The target is the invasion associated locus B family protein from Rhizobiaceae.

Target sequence: MPVSRLIIALVALFYNTAPAFSADCVKWKAEVWDVEGGRAMTAHICQPAKGNDREALLYVQCGEPGKLVLNYDDGGRGDPPGGNPEWNGPAVISTGDQSQEETLSYQAMDGILFLPFGSDSAVLAMLKSGSQITVAPKDAAFKTVSFPLSGSTAALSKLIASCARN

Starting binder sequence: MRRYSRSREDRDERFRDFYERMRRVLLEKGIDTSEFDQAYKEYQKYKDRHPLSKYIKEMREMLKRLFREQQ

All structures and binding effects described here were predicted by computation, and none was measured.

## Mutant 1: S7T

Binder Ser7, in the N-terminal loop, only grazed target Asp34. Introducing S7T left the predicted grip on the target about the same. Thr7 made no steady contact, and binder Ser5 lost its backbone hydrogen bond to target Asp34, apparently at little cost. The starting design was kept.

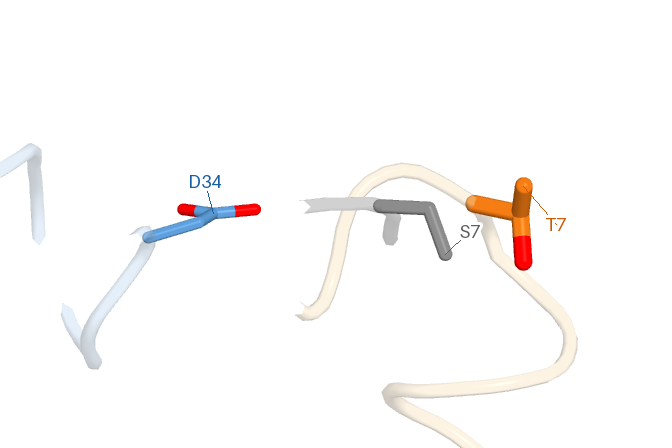
S7T beside target Asp34, with the old side chain gray, the new one orange and the target residue blue. Only one of the repeated predictions is pictured each time, with dashes for its possible hydrogen bonds; the text counts only contacts that most of the models share.

## Mutant 2: R3L

In the same loop, binder Arg3 lay against target Leu57 and the like-charged Arg54. R3L was predicted to make binding neither stronger nor weaker, and it was not adopted. The binder shifted, bringing Leu3 against target Glu36. Relief of charge repulsion may have offset the lost packing.

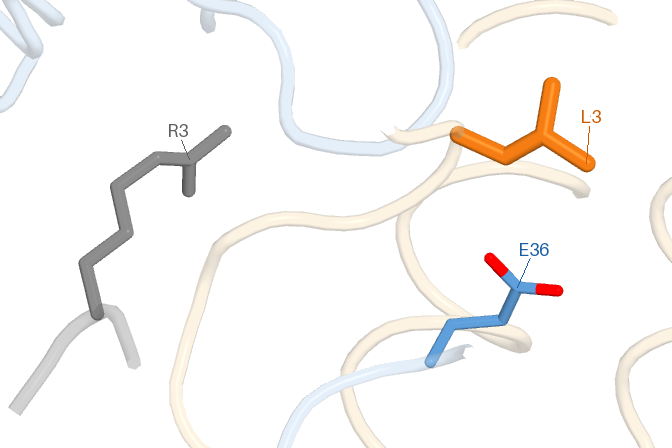
R3L near target Glu36, with the old binder overlaid on the new pose.

## Mutant 3: R21Y+K64N

Binder Arg21, in helix 1, hydrogen-bonded to target Tyr106 and the backbones of Gly78, Ala108 and Met109, while Lys64, in helix 3, rested on target Glu86. R21Y+K64N had lower predicted affinity than the best design so far and was discarded. In a shifted pose, Tyr21 lay against target Asp79 and Pro80 without those bonds, and Asn64 scarcely reached Glu86. Tyrosine cannot match arginine's array of hydrogen-bond donors, a plausible cause, although neither substitution was tested alone.

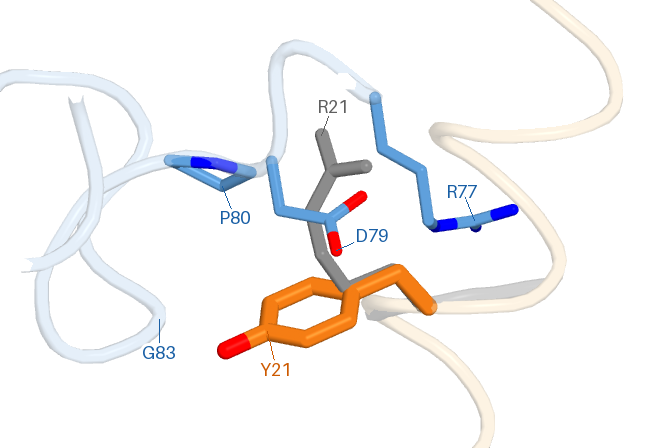
R21Y near target Arg77, Asp79, Pro80 and Gly83, with the old binder overlaid on the new pose.

## Mutant 4: R3Q+Y4T

Binder Arg3 contacted target Arg54 and Leu57, and its neighbor Tyr4 leaned on target Trp33. According to the model, R3Q+Y4T left binding essentially unaffected, so neither was kept. Gln3 brushed Trp33, and Thr4 met target Glu31 and Trp33. A new salt bridge from binder Arg2 to target Glu55 perhaps compensated for lost contacts.

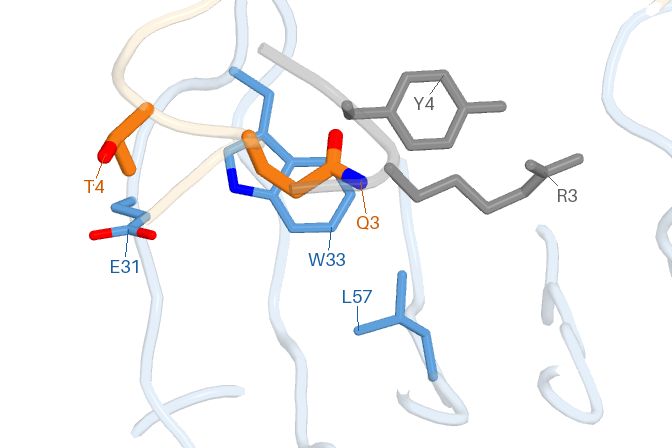
R3Q+Y4T near target Glu31, Trp33 and Leu57, with the old binder overlaid on the new pose.

## Mutant 5: R2S+S7T

Binder loop residues Arg2 and Ser7 lightly touched target Trp33 and Asp34, respectively. With R2S+S7T, affinity was expected to stay put, and the pair was set aside. Ser2 just reached target Glu55 and Thr7 had no lasting partner, suggesting that both positions were peripheral.

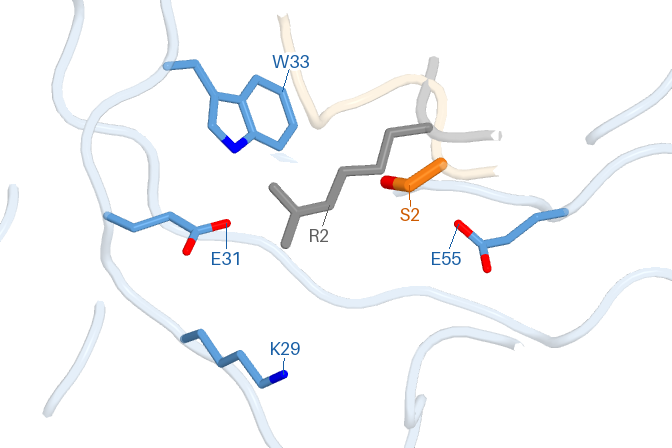
R2S with target Lys29, Glu31, Trp33 and Glu55.

## Mutant 6: V25A

Binder Val25, in helix 1, sat against target loop residues Pro80 and Gly83. V25A showed no appreciable change in computed affinity and was not retained. Ala25 still touched Pro80, and binder Met22 gained contact with target Ala108, so valine's extra bulk seemed dispensable.

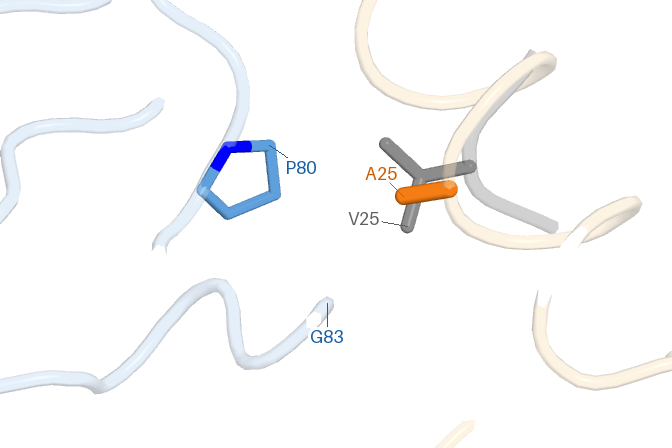
V25A beside target Pro80 and Gly83.

## Mutant 7: M22F+V25I

In binder helix 1, Met22 contacted target Pro80 and Tyr106, and Val25 contacted target Pro80 and Gly83. Grafting M22F+V25I onto the starting design improved its predicted grip, making this the best design so far. Phe22 kept methionine's partners and added target Pro85 and Ala108, while Ile25 lay against target Asp79. Binder Glu28 gained a salt bridge to target Arg77, although binder Lys29 and Phe67 lost contacts. The aromatic ring probably covered the largely nonpolar patch more fully, but its contribution was not separated from that of Ile25.

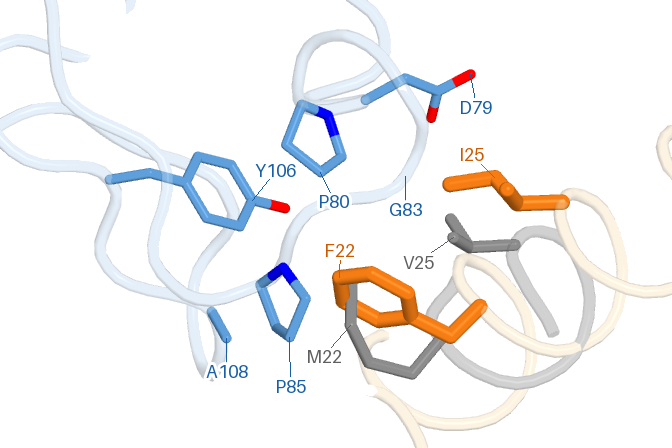
M22F+V25I among target Asp79, Pro80, Gly83, Pro85, Tyr106 and Ala108.

## Mutant 8: L52I

Binder Leu52, in helix 3, touched target Glu36 and Met109, and its backbone hydrogen-bonded to Glu36. The predicted effect of L52I was negligible, and leucine stayed. Ile52 kept only the Met109 contact, suggesting that this position's hold on Glu36 contributed little.

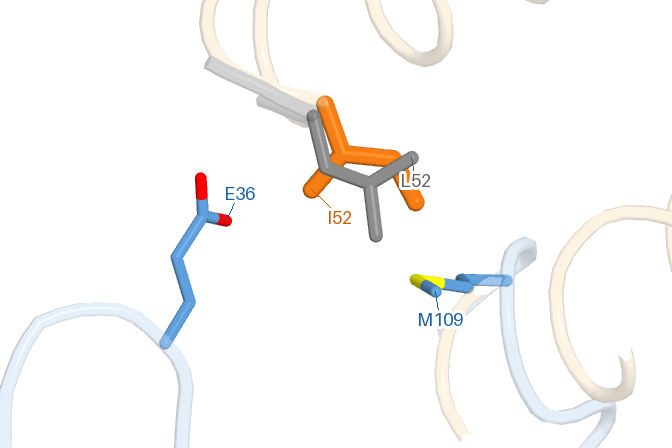
L52I beside target Glu36 and Met109.

## Mutant 9: F22V+I25S

Binder Phe22 covered target Pro80, Pro85, Tyr106 and Ala108, while Ile25 adjoined target Asp79. Predicted affinity for F22V+I25S was far lower than for the best design so far, and the pair was rejected. Val22 barely reached Ala108, and Ser25 settled against target Pro80 and Gly83. The binder shifted, and its Glu28 lost the salt bridge to target Arg77. Since a small residue at position 25 had been tolerated earlier, removal of the ring was the likelier cause.

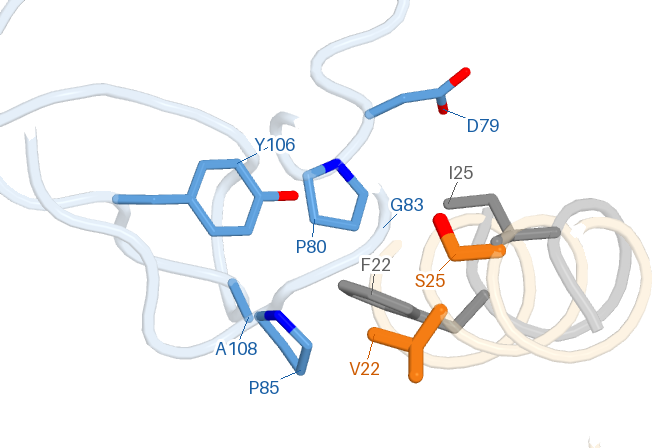
F22V+I25S among target Asp79, Pro80, Gly83, Pro85, Tyr106 and Ala108.

## Mutant 10: F15R+P51N

Binder Phe15, in helix 1, rested on target Met109, and binder loop residue Pro51 skimmed target Glu36. In the model, F15R+P51N left binding much as it was, so it was not carried forward. Arg15 formed salt bridges with target Glu36 and Asp110, touched Met109 and hydrogen-bonded to its backbone, while Asn51 had no stable contact. The pose changed and binder Arg14 lost its own bridge to Asp110, possibly cancelling the gains.

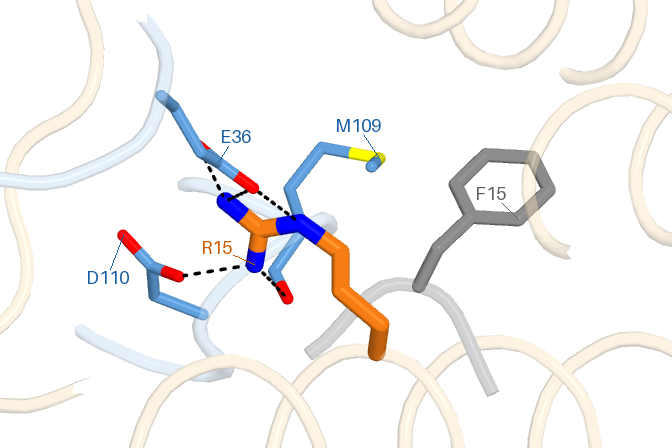
F15R with target Glu36, Met109 and Asp110.

## Mutant 11: S5G

Binder loop residue Ser5 now made only slight contact with target Asp34. With S5G, affinity was expected to hold steady, and serine was retained. Gly5 touched Asp34 just as lightly, so the hydroxyl appeared unimportant.

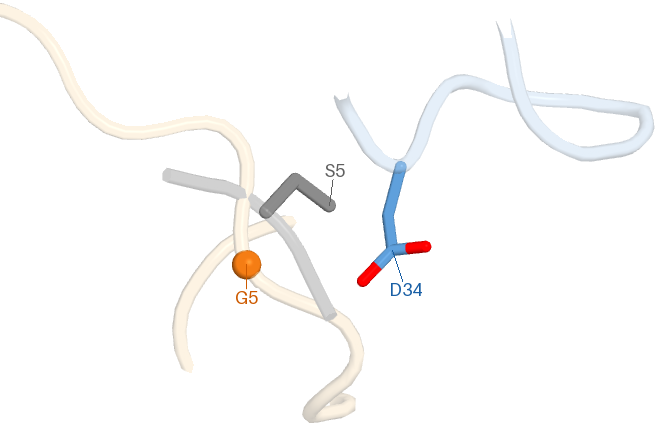
S5G beside target Asp34.

## Mutant 12: R2Y+F15P

Binder Arg2 grazed target Trp33 and Leu57, and Phe15 lay on target Met109. R2Y+F15P brought no clear change in computed affinity and was dropped. Neither new residue held a steady contact, and binder Phe18 also lost Met109, while binder Ile25 gained target Gly83. Proline usually disrupts helices, and the contacts did not readily explain this tolerance.

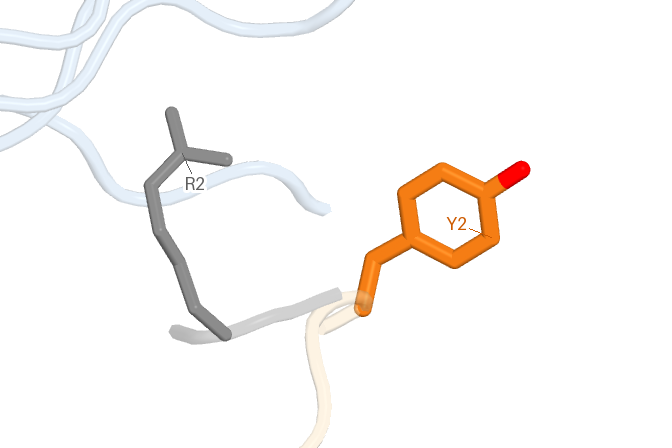
R2Y, with the old binder overlaid on the new pose and no target residue near enough to draw.

## Mutant 13: R6G

Binder Arg6, in the N-terminal loop, brushed target Asp34. Adding R6G to the best design so far left its modelled grip about the same, and arginine stayed. Gly6 had no persistent partner, but there had presumably been little to lose.

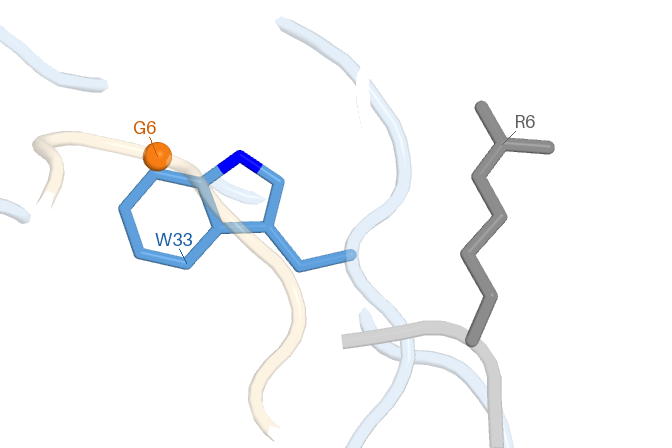
R6G near target Trp33, with the old binder overlaid on the new pose.

## Mutant 14: R21Q+R60L

Binder Arg21 hydrogen-bonded to target Gly78, Tyr106, Ala108 and Met109, while Arg60, in helix 3, formed a salt bridge with target Glu86 and touched Ala108. R21Q+R60L was predicted to weaken binding, and both substitutions were discarded. In a shifted pose, Gln21 bonded to target Gly78, Asp79 and Tyr106 but not the Ala108 or Met109 backbone, and Leu60 met target Pro85. Glutamine was perhaps too short to span both target loops, though R60L could also have contributed.

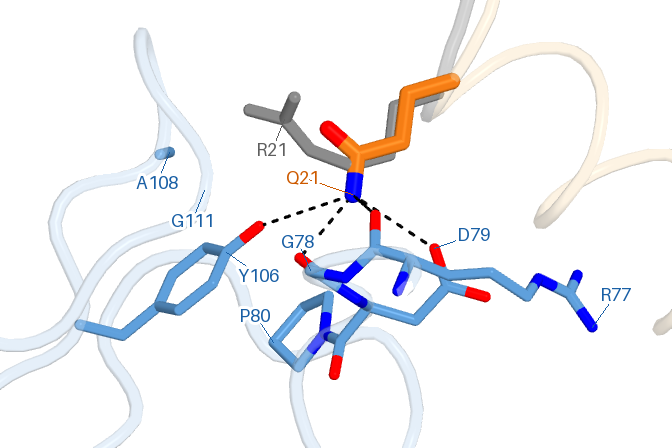
R21Q among target residues including Gly78, Asp79, Tyr106 and Ala108.

## Mutant 15: R60E

Binder Arg60 paired with target Glu86 and lay against Ala108. The charge reversal R60E gave higher predicted affinity than the best design so far and was carried forward. Glu60 hydrogen-bonded to target Gln107 and the Met109 backbone. Elsewhere, binder Lys29 regained a hydrogen bond to the target Gly82 backbone, while binder Glu28 lost its bridge to target Arg77. A carboxylate can accept hydrogen bonds from amide groups, which apparently suited this site better than pairing with Glu86.

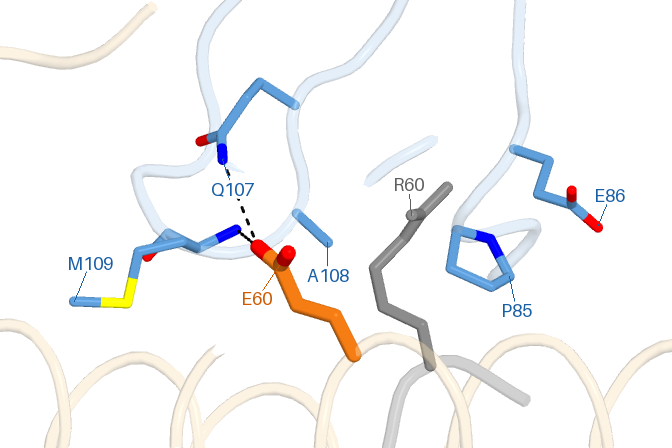
R60E with target Pro85, Glu86, Gln107, Ala108 and Met109.

## Mutant 16: R11L+R49E

Binder Arg11, in helix 1, lightly touched target Val35, Glu36 and Met109, whereas Arg49, in helix 2, had no stable target contact. According to the model, R11L+R49E made little difference to binding, and it was not adopted. The binder shifted, but Leu11 only skimmed Met109 and Glu49 found no target partner, consistent with both positions being marginal.

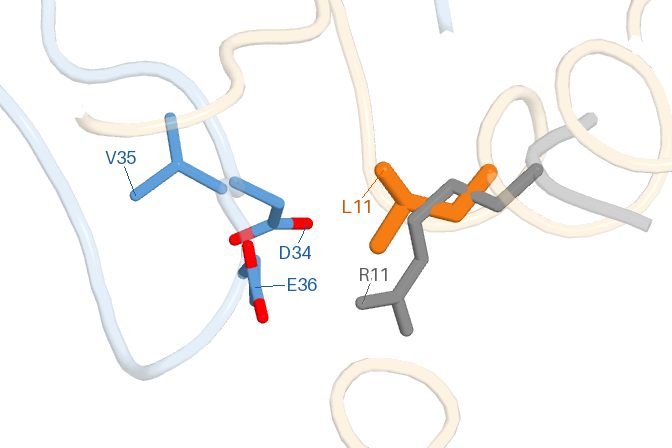
R11L near target Asp34, Val35 and Glu36.

## What the predictions favored

The best design overall carried M22F+V25I+R60E. It was predicted to bind far better than the starting design, with a confidently modelled interface.

Final binder sequence: MRRYSRSREDRDERFRDFYERFRRILLEKGIDTSEFDQAYKEYQKYKDRHPLSKYIKEMEEMLKRLFREQQ

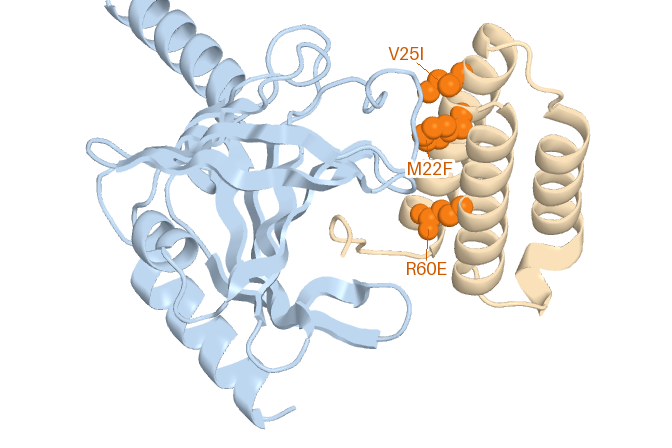
The final complex, with the target pale blue, the binder pale orange and the M22F+V25I+R60E side chains as orange spheres.

The predictions favored a binder that engaged the target's Gly78 to Glu86 loop together with its Tyr106 to Met109 segment. Three binder positions appeared to carry this interface: a long hydrogen-bond donor, Arg21, linking both stretches; a large aromatic residue, Phe22, covering their nonpolar patch; and an acceptor, Glu60, facing target Gln107 and the Met109 backbone. Of these, only Glu60 was established by a single substitution. Binder position 25 accommodated alanine, valine or isoleucine.

Substitutions in the binder's N-terminal loop brought no predicted gain, nor did new salt bridges from position 15. The predictions argued against replacing Arg21 with tyrosine or glutamine, and most strongly against shrinking positions 22 and 25 together.